Shaping a minibinder against a Calx-beta domain

A site built from beta strands and their connecting loops poses a chemical problem: oily side chains, charges and polar backbone groups lie close together, and a binder must cover the oily parts while compensating any polar group it takes away from water. The target here is a Calx-beta domain-containing protein from the Terrabacteria group, possibly just one domain of it.

Target sequence: MERCEIKINDVSKKEGNVGTTPFVFTVSLDRSPIDPVTVKYATSNVTATAPSDYIATSGTVVFPSGVQQQTITVLVKGDTTREGNETFFVILSNPSPNAAERPCAA

The starting minibinder, 74 residues long: VEEYYFYIKPVDTGDDDDTIDFENFTGPFTKSEFEEMIKKFKKKADKTKNKKKYKQYYKMLKAMKDMFRKFFGK

Computed backbone of the complex, before any changes:
């Protein structure tokens, strides 16, 4: 049938003037998994660079059985300088076989 | 055919209104879909009159090409 689709929402920009600001990304499946689903994630530099602009983050998101949503938090350092927007990517890759090979909870 | 399914979410850390539209980068992407998006983004960058935006577009374009090479090989 169809695969579980992995989605990530847009983040609301919450950068403050000081310290770090958590940028929280919600990662969701379109269906509740019967077996745990995993997906790897990593941040990647574009114009923003770790560690000066944000804290590089990588790992594996795990959706336990029956869990459709998880979050990834990336700490973004506040910058009071007025020069330009800085951008980085959050990349999801390498989903577990039960998400890629077979539809979860068909 | 090996296809990587991945999602790319550009995150803007500044508050400048001269933003680049990245909302169309929600995956997953096949190799040729990602390649086509790089081409479309290049066309937007070529249209930009603002020097600061052009510089940002070029840097982002380079990052997209680097990721393409990383995930899809050559």
């Amino acid at each position: 049938m169809e695969r579980c689709e992995i989605k990530i929402n847009d983040v609301s920009k919450k950068e403050g003037n000081v310290g770090t600001t958590p940028f929280v990304f919600t990662v969701s499946l379109d269906r509740s998994p019967i077996d745990p689903v995993t997906v790897k994630y990593a941040t990647s530099n574009v114009t923003a660079t770790a560690p000066s602009d944000y804290i590089a983050t990588s790992g594996t998101v795990v959706f336990p059985s029956g869990v459709q949503q998880q979050t990834i938090t990336v700490l973004v350092k506040g910058d009071t300088t007025r020069e330009g927007n800085e951008t980085f990517f959050v990349i999801l890759s390498n989903p577990s076989p039960n998400a890629a090979e077979r539809p979860c909870a068909a | 055919v090996e296809e990587y399914y991945f999602y790319i979410k550009p995150v803007d850390t500044g508050d400048d209104d001269d933003t680049i539209d990245f909302e169309n980068f929600t995956g997953p992407f096949t190799k040729s879909e990602f390649e086509e998006m790089i081409k479309k983004f290049k066309k937007k960058a070529d249209k930009t009159k603002n020097k600061k935006k052009y510089k940002q577009y070029y840097k982002m374009l380079k990052a997209m090409k680097d990721m393409f090479r990383k995930f899809f090989g050559k």

All structures and changes in binding described here are computed predictions, with nothing measured at the bench. Each candidate is made from, and compared with, the baseline, meaning the best design so far.

What does Y7->W + A63->K do to the starting design? It makes a better predicted binder, which becomes the baseline. The start has no reliable placement on the target. Now W7, in the binder's first strand, lies against target I6, L92 and P95 and hydrogen bonds to the backbones of I6 and L92. K63, in the binder's second helix, hydrogen bonds to target S44 and the N45 backbone while resting on V46 and F89. Either mutation could supply an anchor.

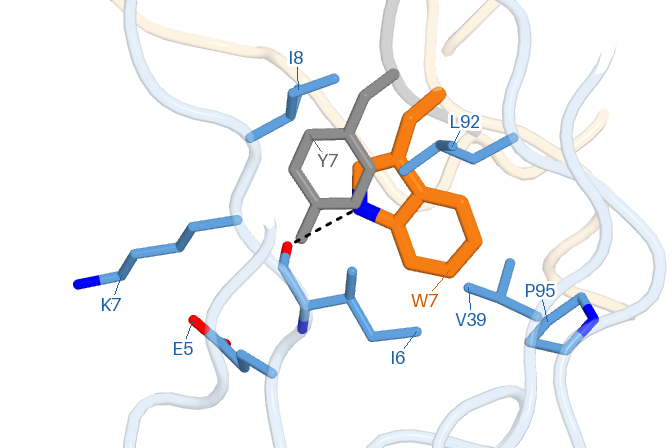
Y7->W near target I6, L92 and P95, with the old side chain gray, the new one orange and target residues blue. Throughout, dashed lines are the polar contacts of just the one model drawn; the discussion ignores those that don't recur across predictions.

How does Y4->E + F25->L fare? The pair is predicted to be harmless, but brings no gain and is not kept. Neither binder position holds a lasting contact with the target before or after, which may explain the indifference.

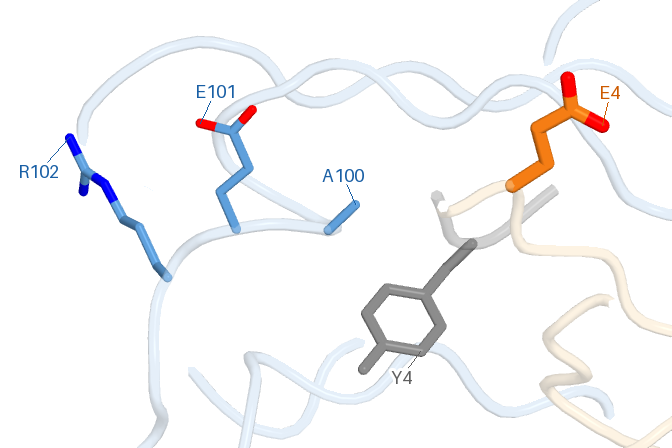
Y4->E with target A100, E101 and R102.

What follows from K9->M + K63->N? This candidate is a poorer predicted binder. In the baseline, binder K9 forms a salt bridge with target D10 and lies along target I8 and F25, while binder K63 reaches target S44 and N45. With both positive charges gone, the binder cannot be placed reliably, and either mutation could be responsible.

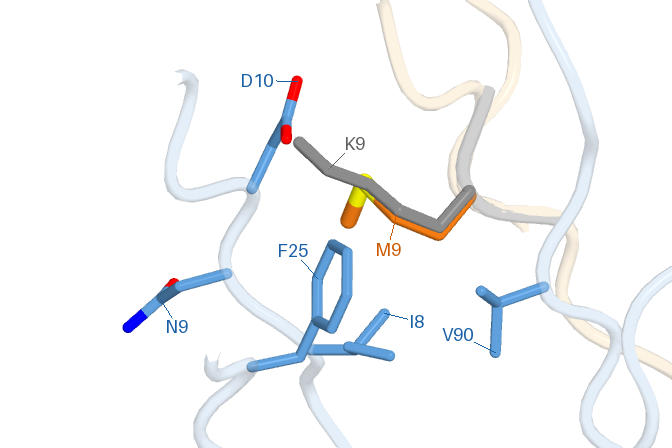
K9->M beside target I8, D10 and F25.

How does V11->Y + D16->N compare? It is expected to be a weaker binder. Binder V11 sits among target F23, F25 and F88 and pairs with the F88 backbone, whereas binder D16 only grazes target G84. The candidate's placement is uncertain, perhaps because tyrosine is too bulky for that aromatic cluster.

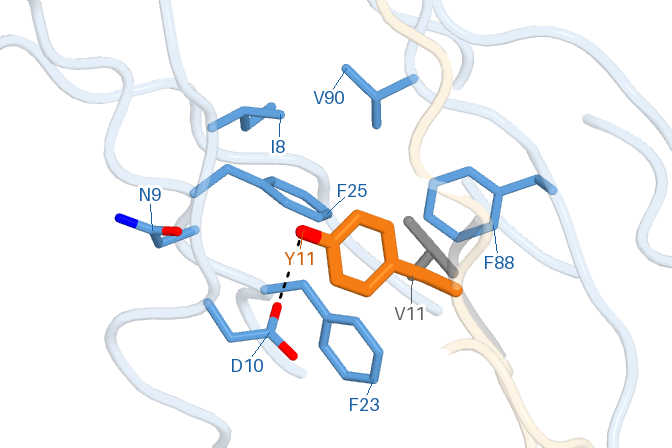
V11->Y among target F23, F25 and F88.

What about V11->N + K52->A + Q56->E? The result is a large predicted loss, with no dependable binding geometry. Asparagine is near valine in size, but its amide probably suits the target's phenylalanines badly. The other mutations remove binder K52, which brushes target N85, and Q56, which hydrogen bonds to that residue's backbone, so the blame may be shared.

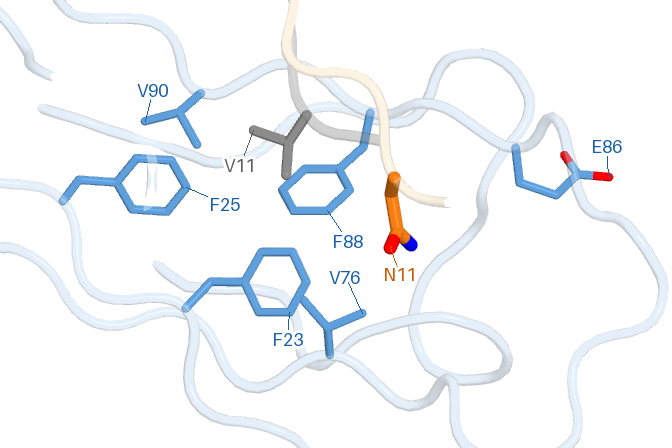
V11->N, overlaid on the earlier design's pose, near target F23, F25 and F88.

What happens with I8->L + V11->P? The candidate is a far poorer predicted binder. Binder I8 had rested on target F89, and binder V11 had paired with the target F88 backbone, but no convincing complex remains. Proline lacks the backbone NH that strand pairing uses, making it a plausible cause.

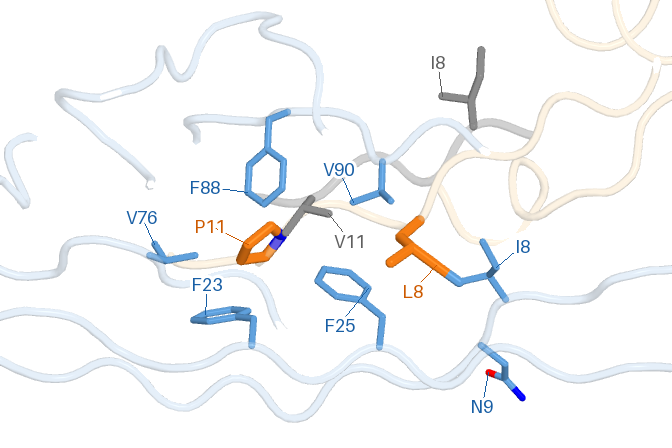
V11->P and I8->L with target F23, F25, F88 and V90.

And F6->N + I8->L? Together these are predicted to be harmful, and the binder again lacks a clear position. Binder F6 loses the ring that lay against target S93. Leucine at binder position 8 favors strands less than isoleucine does and may fit target F89 differently, though its effect is not isolated.

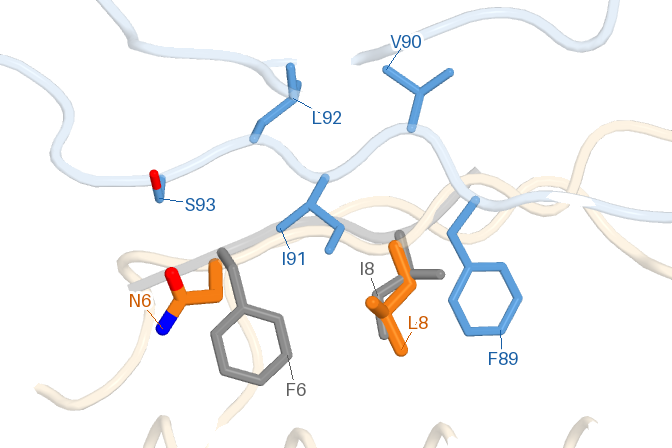
I8->L and F6->N beside target F89, I91 and S93.

How do the same positions respond to F6->L + I8->W? This is a predicted loss. Binder W8 still meets target F89, while binder L6 gives up target S93 and only skims I91 and L92. The larger ring may fit less well, or may fail to make up for the lost packing.

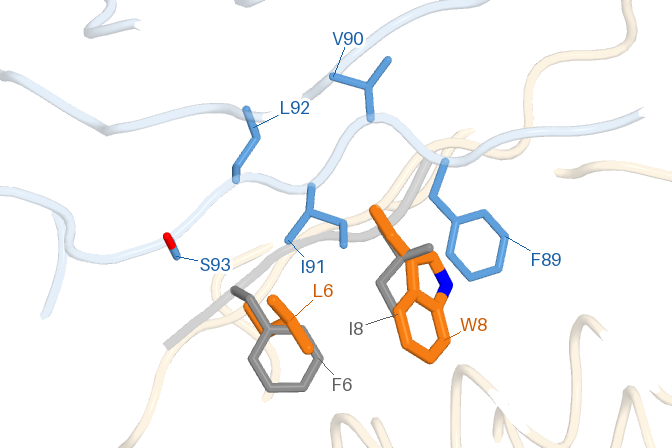
I8->W and F6->L along target F89 through S93.

What comes of K9->R + V11->Q? The candidate is expected to be a weaker binder, and its docking is unresolved. Arginine retains the charge that binder K9 offered target D10, but glutamine presents a polar group where valine met the aromatic cluster. Every replacement of binder V11 has accompanied a loss, suggesting that valine matters, although none came alone.

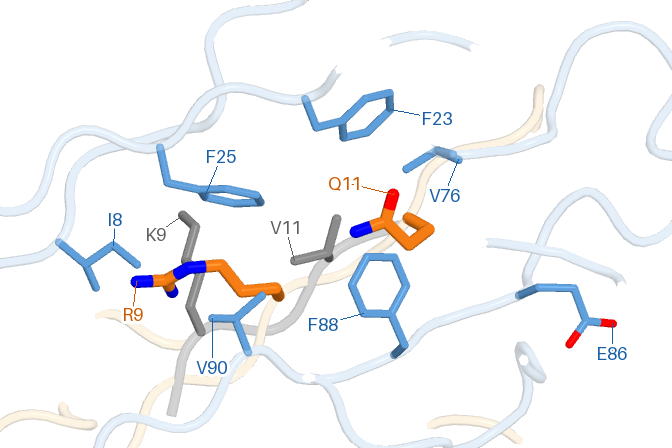
K9->R and V11->Q, overlaid on the earlier design's pose, near target I8, F23, F25 and F88.

Where does K9->G + D12->Q lead? Predicted binding is about the same, so the baseline stays. Binder G9 loses the salt bridge and side-chain packing but still pairs with the target V90 backbone. Binder Q12 trades a hydrogen bond to target T87 for bonds to target V11, S12 and K13. These may compensate, and the salt bridge appears dispensable in this setting.

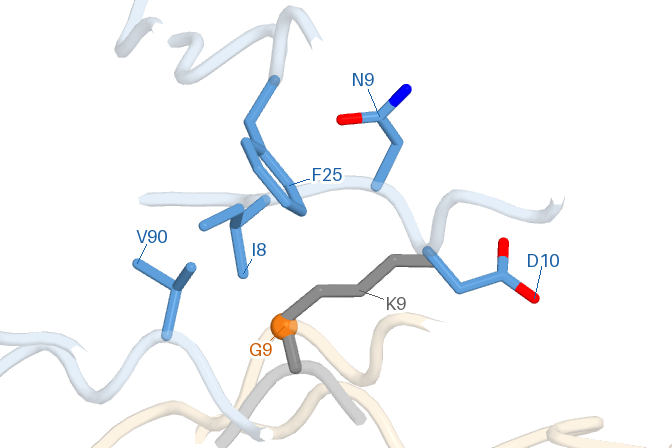
K9->G near target I8, D10 and V90.

What is the effect of K9->F + T13->Y? The mutations are predicted to be harmless, with no advantage, and are left behind. Binder F9 covers target I8, N9, D10 and F25, and binder Y13 adds packing against target F23, A48 and E86. Both keep their backbone pairing, while binder M60 loses target V46. This tolerance at position 9 hints that K63->N drove the earlier loss.

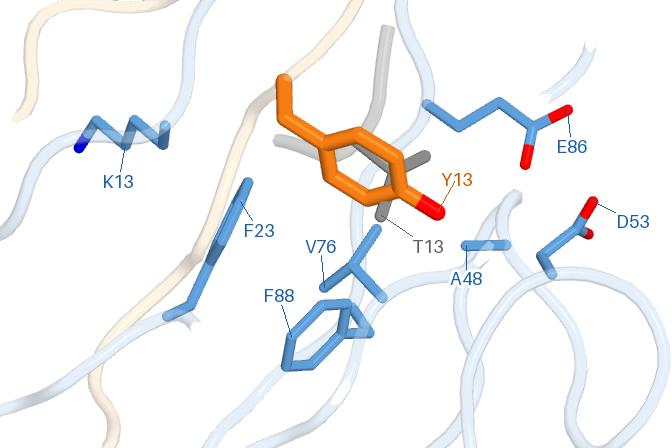
T13->Y among target F23, A48, V76 and F88.

How does D12->E + T26->N turn out? It is a predicted gain, and both mutations are carried forward. Binder E12 lies against target N85 instead of hydrogen bonding to T87, and binder N26 just reaches target I8. Nearby, binder D16 gains a backbone hydrogen bond to target N85. A better-seated loop is one possible reason, although the previous candidate makes that bond without benefit.

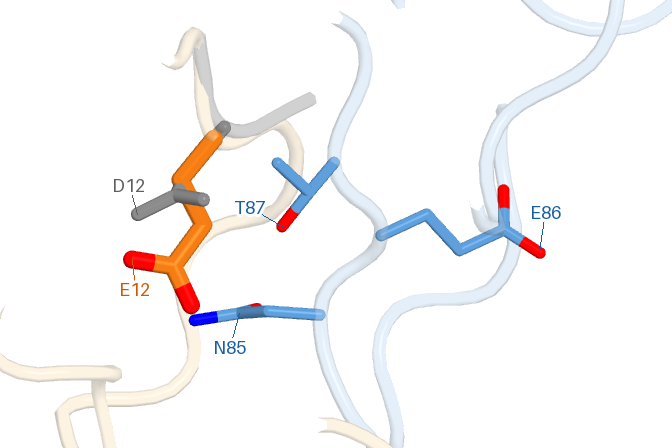
D12->E beside target N85, E86 and T87.

What does T13->I + K59->A bring? The candidate is expected to be a stronger binder and becomes the baseline. Binder I13 keeps the backbone pairing with target E86 and contact with V76, and packs against F23, A48 and E86 in place of F88. Isoleucine retains threonine's branching without its hydroxyl, which plausibly suits this oily patch. Binder A59 largely withdraws from target T47, and its share in the gain is unknown.

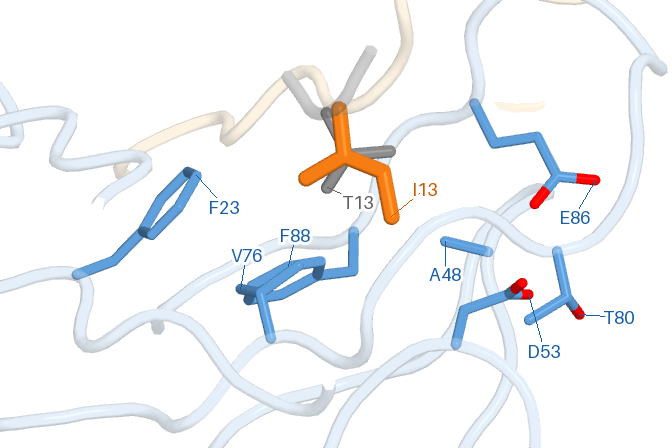
T13->I among target F23, A48, V76 and E86.

What about P10->A + T19->R + P28->K? The trio is predicted to be helpful and is kept. Binder position 10 still rests on target F89, 19 still grazes target N85, and 28 stays clear of the target. Elsewhere, binder D17 gains a salt bridge with target K14, and binder F22 meets target F89. Removing proline may relax the strand, but no single mutation can take the credit.

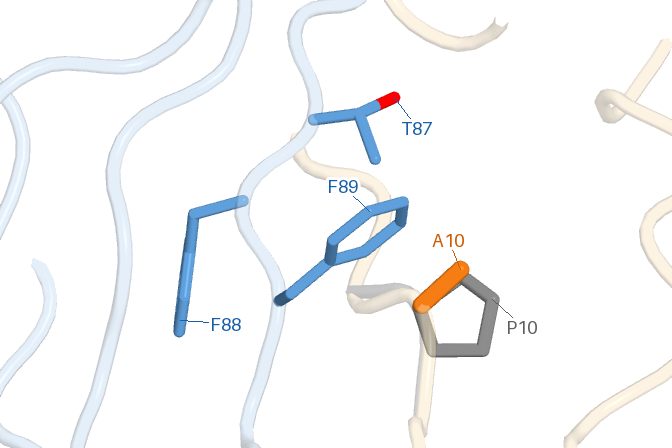
P10->A next to target T87, F88 and F89.

How does Y5->M + D16->E + Q56->I compare? Predicted binding is essentially unchanged, and the baseline stands. Binder M5 covers target P95 and A100 as tyrosine did, and binder E16 adds packing against target G84 and N85. Binder I56 cannot make glutamine's hydrogen bond to target T87, so gains and losses may cancel.

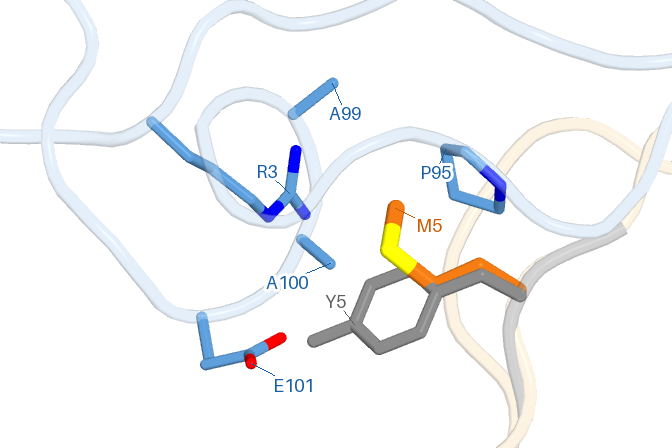
Y5->M near target R3, P95 and A100.

What follows from A10->L + R19->E? This is a poorer predicted binder. Binder L10 reaches target T87 as well as F89, while binder E19 loses arginine's faint contact with target N85. Binder E12, M60 and K63 lose packing against target N85, T87 and V46, respectively. Leucine may crowd its neighbors, or the reversed charge may be unwelcome near the target's acidic residues.

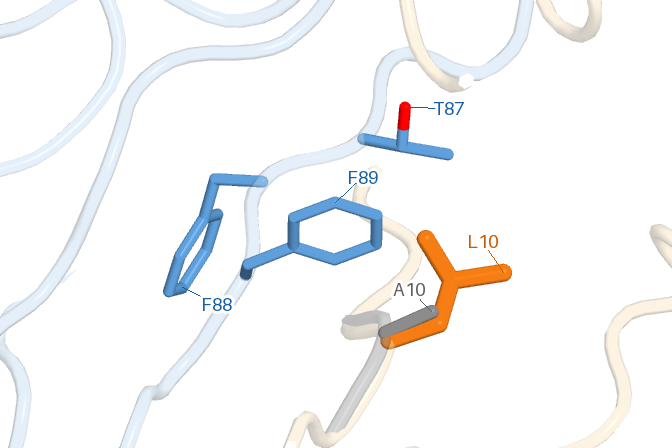
A10->L next to target T87, F88 and F89.

What happens with Y4->E + M67->I? The result is a better predicted binder, the new baseline. Binder position 4 still has no stable target contact. Binder I67 touches target F89 and I91, as methionine did, and binder F71 now reaches target S93. The stiffer isoleucine may seat the helix better. Y4->E appeared earlier in a neutral pair, which supports this reading without proving it.

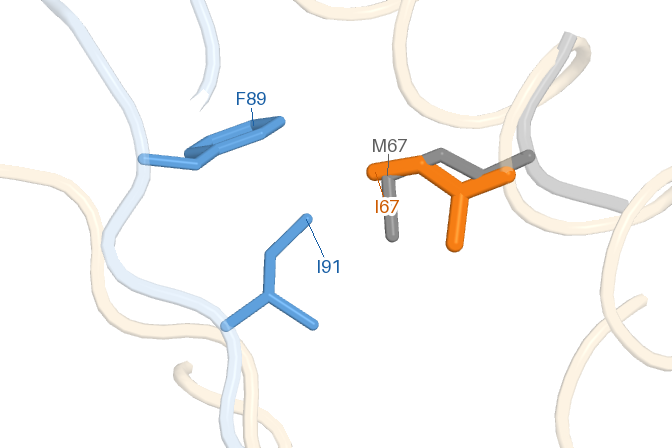
M67->I beside target F89 and I91.

How does E23->S + Y54->R fare? It brings a large predicted loss. Neither binder position makes a lasting target contact before or after. Binder F22 leaves target F89 and binder F6 gains target S93, but these shifts do not explain so large an effect.

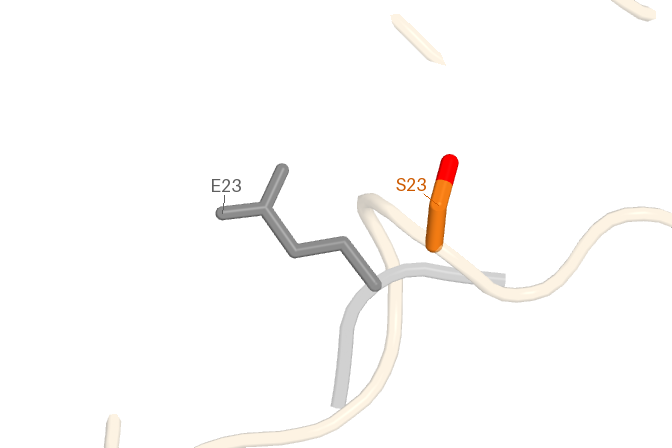
E23->S, with no target residue close enough to be drawn.

What comes of F22->M + E23->S + F25->L? The combination is predicted to be harmful and is dropped. Binder M22 contacts target T87 instead of F89, binder L25 moves onto target F89, and binder Y5 loses target P95. This candidate and the previous one share both E23->S and the loss of binder F22's ring contact, so either might matter.

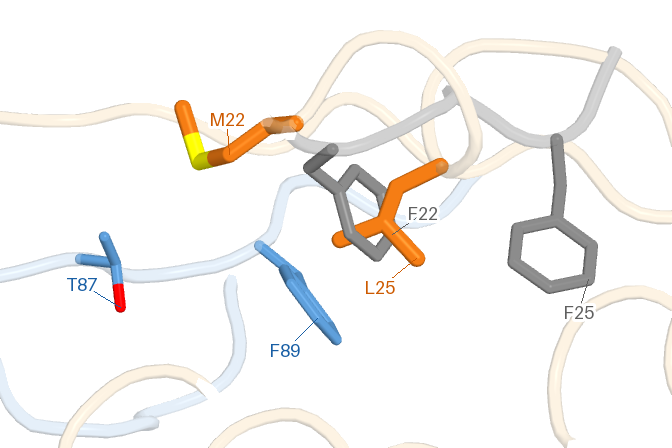
F22->M and F25->L near target T87 and F89.

The best design overall is the baseline reached with Y4->E + M67->I. It also carries Y7->W, P10->A, D12->E, T13->I, T19->R, T26->N, P28->K, K59->A and A63->K. It is a far better predicted binder than the start, with a confidently modelled interface.

Its sequence: VEEEYFWIKAVEIGDDDDRIDFENFNGKFTKSEFEEMIKKFKKKADKTKNKKKYKQYYAMLKKMKDIFRKFFGK

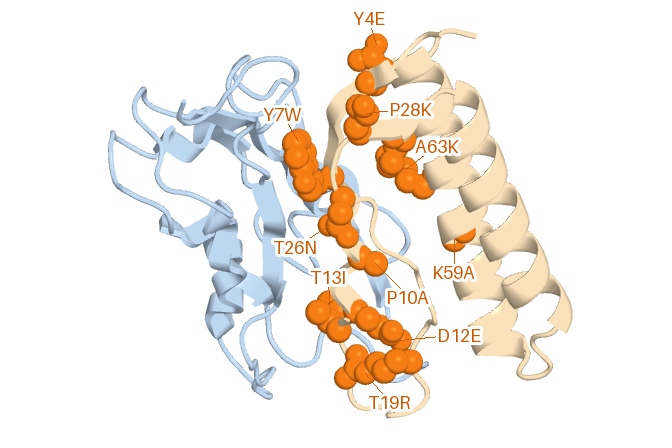
The final complex, with the target pale blue, the binder pale orange and side chains that differ from the start as orange spheres.

The predictions favor a binder strand whose positions 7, 9, 11 and 13 pair with the backbone of target L92, V90, F88 and E86. Along it, they favor tryptophan at 7 against target I6, L92 and P95, a compact valine at 11 among target F23, F25 and F88, and a branched nonpolar residue at 13 near target F23 and V76. Binder position 9 is more forgiving, with lysine offering a salt bridge to target D10. On the strand's other face, the favored combination is binder I8 and a small A10 against target F89, with binder E12 reaching target N85.

They also favor a helix that covers target F89 with nonpolar binder residues M60, M64 and I67, assisted by loop residue F22, while binder K63 supplies a long hydrogen bond donor for target S44 and N45. The changes to avoid, all judged in combinations, are polar, bulky or proline residues at binder position 11, replacing binder F6 and I8, enlarging A10, and shortening K63. Binder F22, E23 and Y54 also deserve caution, since predicted losses can arise even from positions that do not touch the target.